Student: The target is the NADPH-dependent FMN reductase of Heyndrickxia ginsengihumi: MSEVIIISGSPSATSSSEAALYYLQKQVEKEGLTTSFYSVRDVSPEDLFYARFDSKIIQEISKQIQSAKAVIIGSPVYKASYSGVLKALLDLLPEDVFQDTPVLPIMVGGSQSHLLAVDFAFKPLLSNMKGELLRGVYVLEQFIQKNNSNHPIVNEDILLRLESQVQELIKLIHAASTYVHH

The starting minibinder is: MVKLTEEQIEKVEEVVERFRDQGVKELSYEDLKANFQLFADAEGLSDLLEVIDQPIELAKERLKKQR

Computed backbone of the complex, before any changes:
């Protein structure tokens, strides 16, 4: 019953991509929206490895996404793409789970050599799952201080672009609500 | 020197727009080449990047321009 669902694709408990997602969770909550945060680490390795479609946590995530007003989804860059464990989680969701839902993709990578992974790897997957994609943000890991939960993003341009994407997400949420009153 | 086709120029400009979407104003030659080779190998651009730098030089010029 949360308005914004956040999905973290990092298998690591101390993740720069997850730190960026916690920051975005706080920004969305400051705007008065409720959130739920799910990590790939919340799903048992057996459920992911053996593709258990009847996993209770997967069914919960699916229901939450389908009732949400928007989704924020993030991944580290592994091999010029999103993480394999994120793909394993997404494989267990309905093909159209993001239907009529704004989706904000976030990627964190170690170098600008993979900067286009957000546009040429991540967004095509999310669009195929019927997401209404926002531009998304690619963040260099060097601009993230994982141990500074209040100010994890240490680059002004990145901060402005993340805030701009949050504001766009909020506008899309409000536009959908406006049509309900007519 | 080998000239880029209209289709190759279009692909370079599409890629430049994706860089602009991420706030990029400048990339090193190595980073530009890597992104082209990994994600934008259309119309033989990858093969041309092996022998000429024209797509990369065009991308550098377009990135320097404001929208």
């Amino acid at each position: 019953m949360s308005e914004v669902i956040i999905i973290s694709g990092s298998p690591s408990a101390t993740s720069s991509s997850e730190a960026a997602l916690y920051y975005l969770q706080k920004q969305v909550e400051k705007e008065g929206l409720t959130t739920s945060f799910y990590s790939v680490r919340d799903v048992s390795p057996e459920d992911l490895f053996y593709a258990r479609f009847d996993s209770k946590i997967i069914q919960e995530i699916s229901k939450q996404i389908q009732s949400a007003k928007a989704v924020i989804i993030g991944s580290p860059v592994y091999k010029a793409s999103y993480s394999g464990v994120l793909k394993a989680l997404l494989d267990l969701l309905p093909e159209d789970v993001f239907q009529d839902t704004p989706v904000l993709p976030i990627m964190v990578g170690g170098s600008q050599s993979h900067l286009l992974a957000v546009d040429f790897a991540f967004k095509p997957l999310l669009s195929n799952m019927k997401g209404e994609l926002l531009r998304g943000v690619y963040v260099l890991e060097q601009f993230i201080q994982k141990n500074n939960s209040n100010h994890p993003i240490v680059n002004e341009d990145i901060l402005l672009r993340l805030e701009s994407q949050v504001q766009e997400l909020i506008k899309l949420i409000h536009a959908a609500s406006t049509y309900v009153h007519h | 020197m080998v000239k880029l086709t209209e289709e190759q120029i279009e692909k370079v400009e599409e890629v430049v727009e994706r860089f602009r979407d991420q706030g990029v104003k400048e990339l090193s030659y190595e980073d530009l080449k890597a992104n082209f080779q990994l994600f934008a190998d259309a119309e033989g651009l990858s093969d041309l990047l092996e022998v000429i730098d024209q797509p990369i030089e065009l991308a550098k010029e377009r990135l320097k321009k404001q929208r």

All structures and binding effects here are computed, and none has been checked by experiment.

What happens when the binder takes G23L, L27I and F39L?

Tutor: This mutant scores below the starting design, which remains the current lead. In the lead, loop residue Gly23 grazes target Asp157 and Arg161, Leu27 rests on target Gln112, and Phe39, in helix 2, covers target Ala80, His114, Leu116, Ala117 and Phe120. The mutant has no reliable pose. Leucine may fill Phe39's broad patch less well, but the three effects cannot be separated.

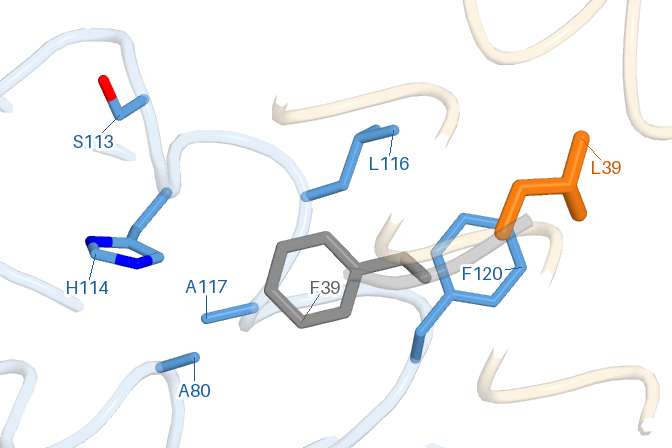
F39L beside target Ala80, His114, Leu116 and Phe120, with the old side chain gray, the new one orange and target residues blue. Each close-up shows one of several predicted models, with close polar atoms joined by dashes; some don't hold up in repeat predictions, and the text doesn't count them.

Student: What about L27I with E43F?

Tutor: It scores about level with the lead and is not kept. Ile27 still meets target Gln112. In helix 2, Glu43 had no steady contact, whereas Phe43 lies against target Leu116 and Phe120. Losses elsewhere, including binder Asp31's hydrogen bond to target Ser113, may offset that hydrophobic gain.

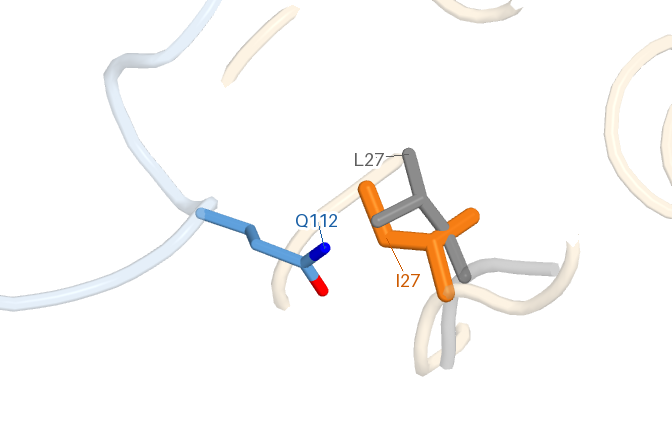
L27I beside target Gln112.

Student: And F19L, Q22N and L38M?

Tutor: Predicted stability is essentially unchanged, so the lead stays. In helix 1, Leu19 keeps Phe19's contacts with target Leu115 and Leu116. Gln22 hydrogen-bonded to target Arg161 and the backbone of Gly136 and Tyr138, but the shorter Asn22 hardly reaches the surface. Met38 may compensate: where Leu38 only skimmed the target, it packs against His114, Leu116, Ala117 and Phe120.

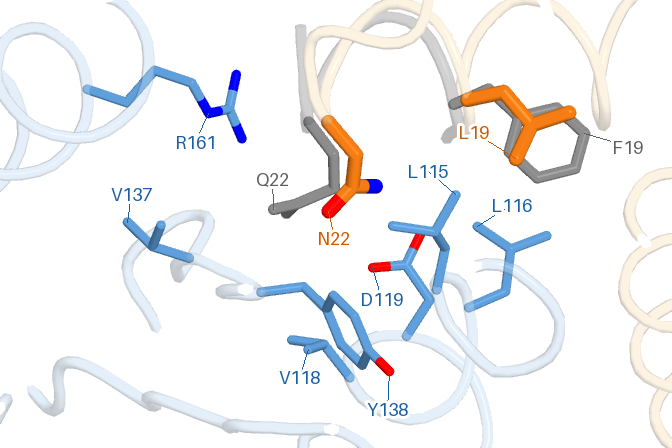
Q22N and F19L near target Leu115, Leu116, Tyr138 and Arg161.

Student: How do F19D, L27Y and F39D fare?

Tutor: They are predicted to destabilize the complex severely, leaving no dependable pose. Both phenylalanines sat against target Leu116 and its nonpolar neighbors, where burying charged aspartates is probably costly. The larger tyrosine at 27 may also contribute.

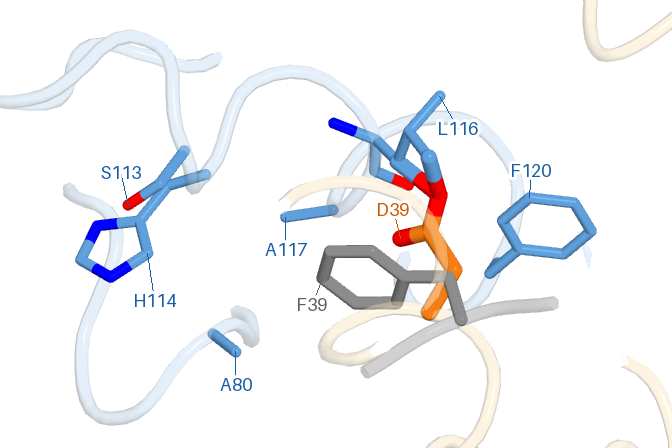
F39D near target Ala80, Leu116, Ala117 and Phe120.

Student: What do A34Y, N35L and F39I do?

Tutor: The mutant scores far below the lead, and its placement is uncertain. Binder Asn35, in helix 2, hydrogen-bonds to the backbone of target Gln112, Ser113, Leu115 and Leu116, which a leucine side chain cannot do. Tyrosine may also crowd target Ser113, where Ala34 sat, and isoleucine offers less surface than Phe39.

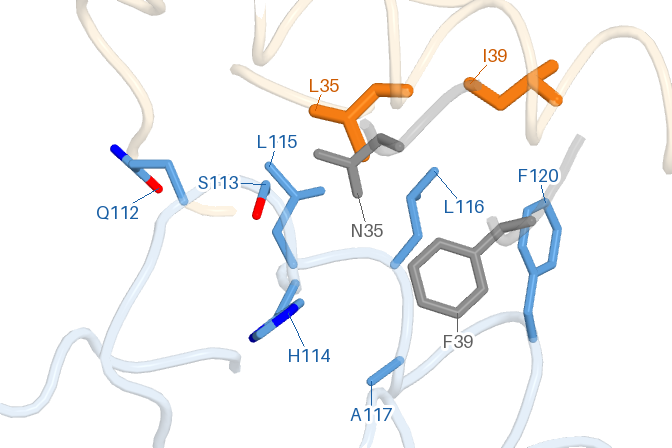
N35L and F39I along target residues Gln112 to Ala117 and Phe120.

Student: Suppose N35L is paired with L27F?

Tutor: Strong destabilization is predicted, again without a trustworthy pose. The shared loss of Asn35's amide suggests that the target loop needs a polar partner, though a phenyl ring next to target Gln112 could hurt too.

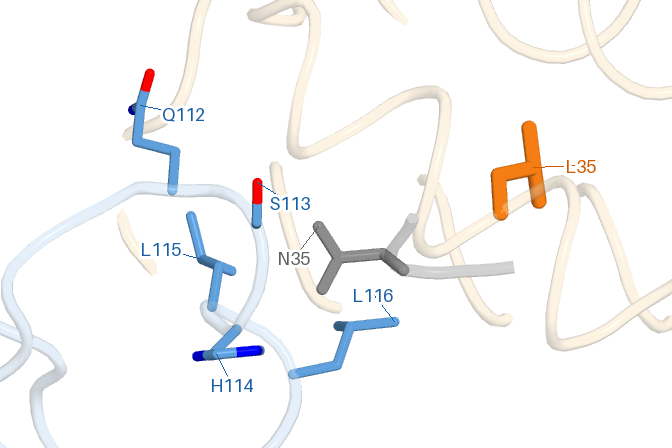
N35L, overlaid on the lead's pose, beside target residues Gln112 to Leu116.

Student: What about V15I, L27Y and F39L?

Tutor: This one scores below the lead. Val15, in helix 1, only brushed target Leu116, and without a settled pose I cannot say whether isoleucine reaches further. Both mutants carrying F39L lose ground, which fits a preference for the ring at 39 without proving it.

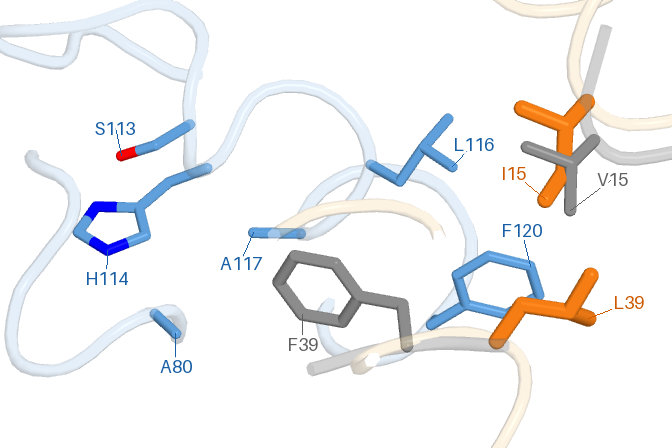
F39L and V15I near target Leu116, Ala117 and Phe120.

Student: And Q22Y, A34F and L38P?

Tutor: Together they are predicted to destabilize the complex, and no clear pose emerges. Tyrosine replaces the amide that bonded to the target backbone, and phenylalanine adds bulk by target Ser113. Proline may distort helix 2, between binder Asn35 and Phe39.

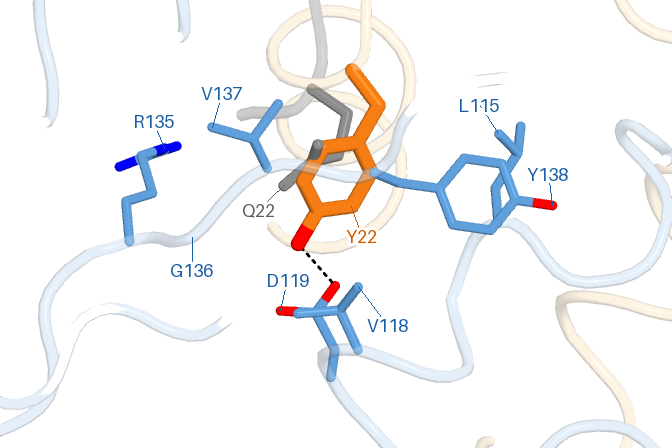
Q22Y near target Gly136, Val137 and Tyr138.

Student: How about D31E, N35D and L38F?

Tutor: That mutant falls far below the lead, with its position unresolved. Aspartate resembles Asn35 in shape, but its side chain cannot donate hydrogen bonds and may repel backbone carbonyls. Lengthening Asp31 could also disturb its bond to target Ser113, and Phe38 may be too bulky.

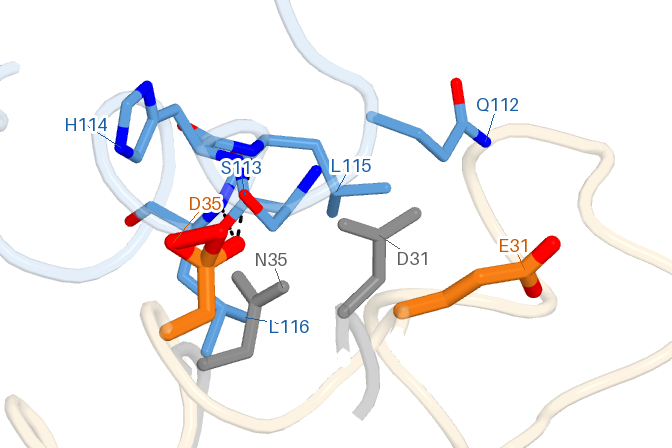
N35D and D31E beside target Gln112, Ser113 and Leu116.

Student: What comes of Q22E with L27W?

Tutor: The pair is predicted to destabilize the complex greatly, and gives no credible pose. Glutamate puts a charge where Gln22 met the target backbone, while tryptophan may not fit by target Gln112. Since the mutant with Asn22 held level, lost hydrogen bonds alone may not explain this.

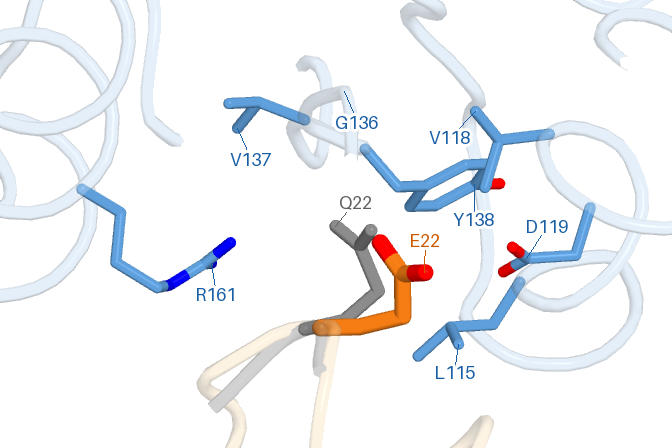
Q22E, overlaid on the lead's pose, near target Gly136, Tyr138 and Arg161.

Student: And Q22W with N35V?

Tutor: It scores far below the lead and cannot be placed reliably. Both amides that bonded to the target backbone are gone, replaced by a large ring and a nonpolar branch. Every mutant replacing Asn35 has dropped sharply, though always alongside other mutations.

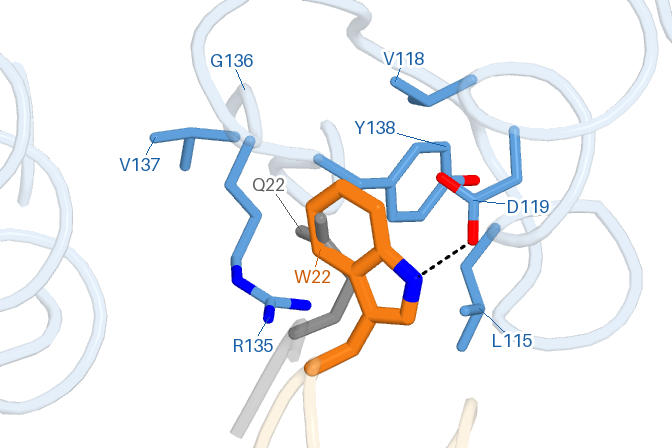
Q22W near target Arg135, Gly136, Val137 and Tyr138.

Student: What do R18H and L38I do?

Tutor: They are predicted to stabilize the complex greatly, and this mutant becomes the current lead. In helix 1, Arg18 lay against target Asp119 and Phe120. His18 keeps both contacts, adds Leu116 and hydrogen-bonds to Asp119. Ile38 packs against target Ala80, His114 and Leu116, where Leu38 made only glancing contact.

Elsewhere, binder Leu27 gains target Leu115, binder Ala42 gains Phe120, and binder Asp21 no longer sits close to the like-charged Asp119. The compact side chains may let both helices seat better, but neither mutation can be credited alone.

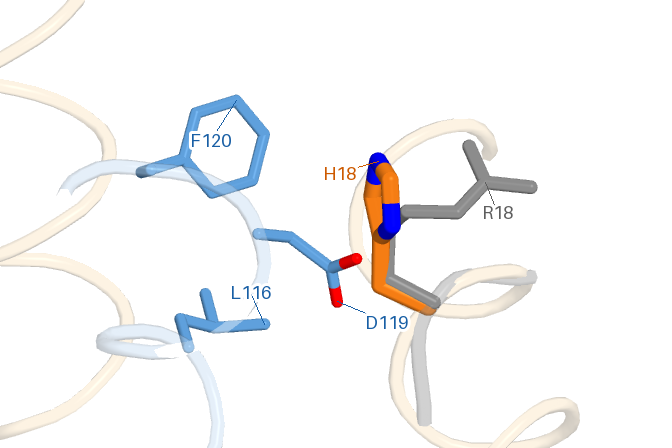
R18H beside target Leu116, Asp119 and Phe120.

Student: What if this lead takes L27E and A34K?

Tutor: The result scores far below it, with no convincing pose. Leu27 now touches target Leu115 as well as Gln112, so glutamate would bring charge to a partly nonpolar spot. Lysine may be too long for Ala34's place against target Ser113.

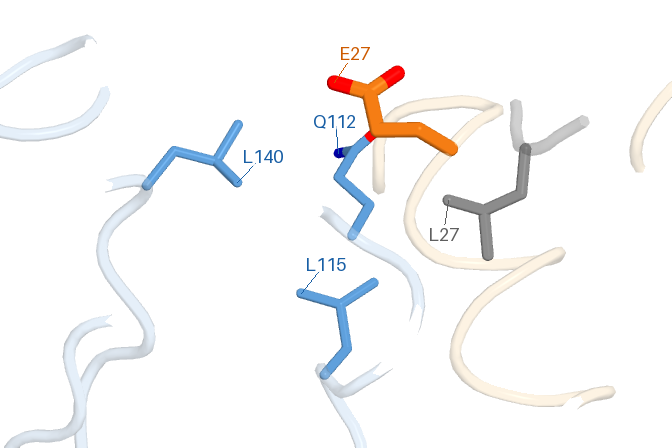
L27E, overlaid on the lead's pose, near target Gln112, Leu115 and Leu140.

Student: And V15P with E43K?

Tutor: These are predicted to destabilize the complex, so the lead stands. Pro15 packs against target Leu116 more than Val15 did, and Lys43 touches target Phe120, as Glu43 does in this lead. The contacts do not explain the decline; proline may strain helix 1.

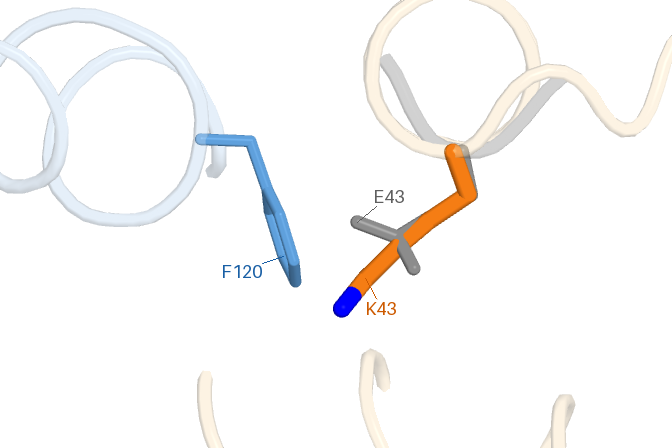
E43K beside target Phe120.

Student: What about F19L, A34G and D41N?

Tutor: This mutant scores above the lead and replaces it. Leu19 retains target Leu115 and Leu116, Gly34 loses most of alanine's contact with target Ser113, and position 41 has no steady contact before or after. Binder Asn35 gains packing and a backbone-to-backbone hydrogen bond with Ser113, and binder Ile38 reaches target Ala117. Removing the methyl at 34 may let helix 2 settle closer, though no mutant isolates that effect.

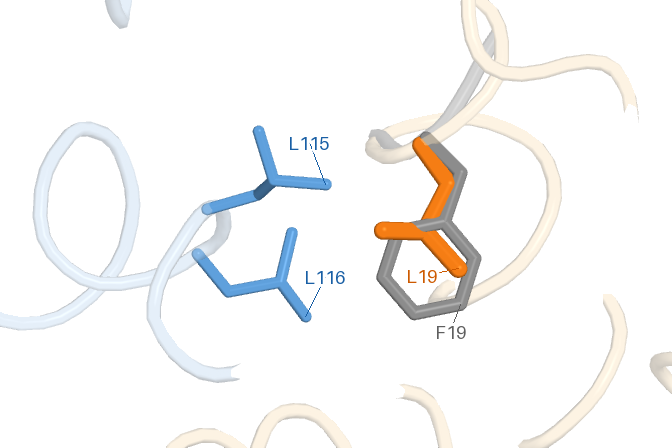
F19L beside target Leu115 and Leu116.

Student: Which design is best overall?

Tutor: That last mutant, which scores far above the start and has a confidently predicted interface. It carries R18H, F19L, A34G, L38I and D41N: MVKLTEEQIEKVEEVVEHLRDQGVKELSYEDLKGNFQIFANAEGLSDLLEVIDQPIELAKERLKKQR

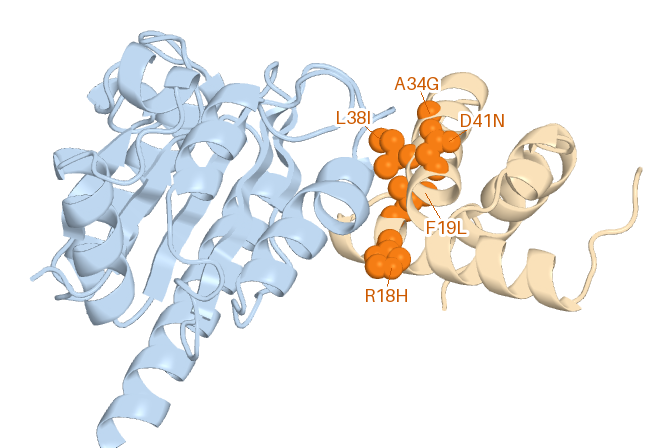
The final complex, with the target pale blue, the binder pale orange and side chains that differ from the start as orange spheres.

Student: What does this target want from a binder?

Tutor: The predictions favor polar side chains facing its exposed backbone: Asn35 and Asp31 along the target's Gln112 to Leu116 stretch, and Gln22 by target Gly136 and Tyr138, although asparagine there was tolerated in one combination. Histidine at 18 suits target Asp119.

Around these, they favor nonpolar packing: Leu19 and Leu27 on target Leu115, Ile38 on target Ala80, His114, Leu116 and Ala117, and Phe39 on target Phe120. Position 34 does best small.

They argue against replacing Asn35, charges at 19, 27 or 39, large rings at 22, 27 or 34, and proline in the helices. Because every mutant combined mutations, each of these preferences is an inference.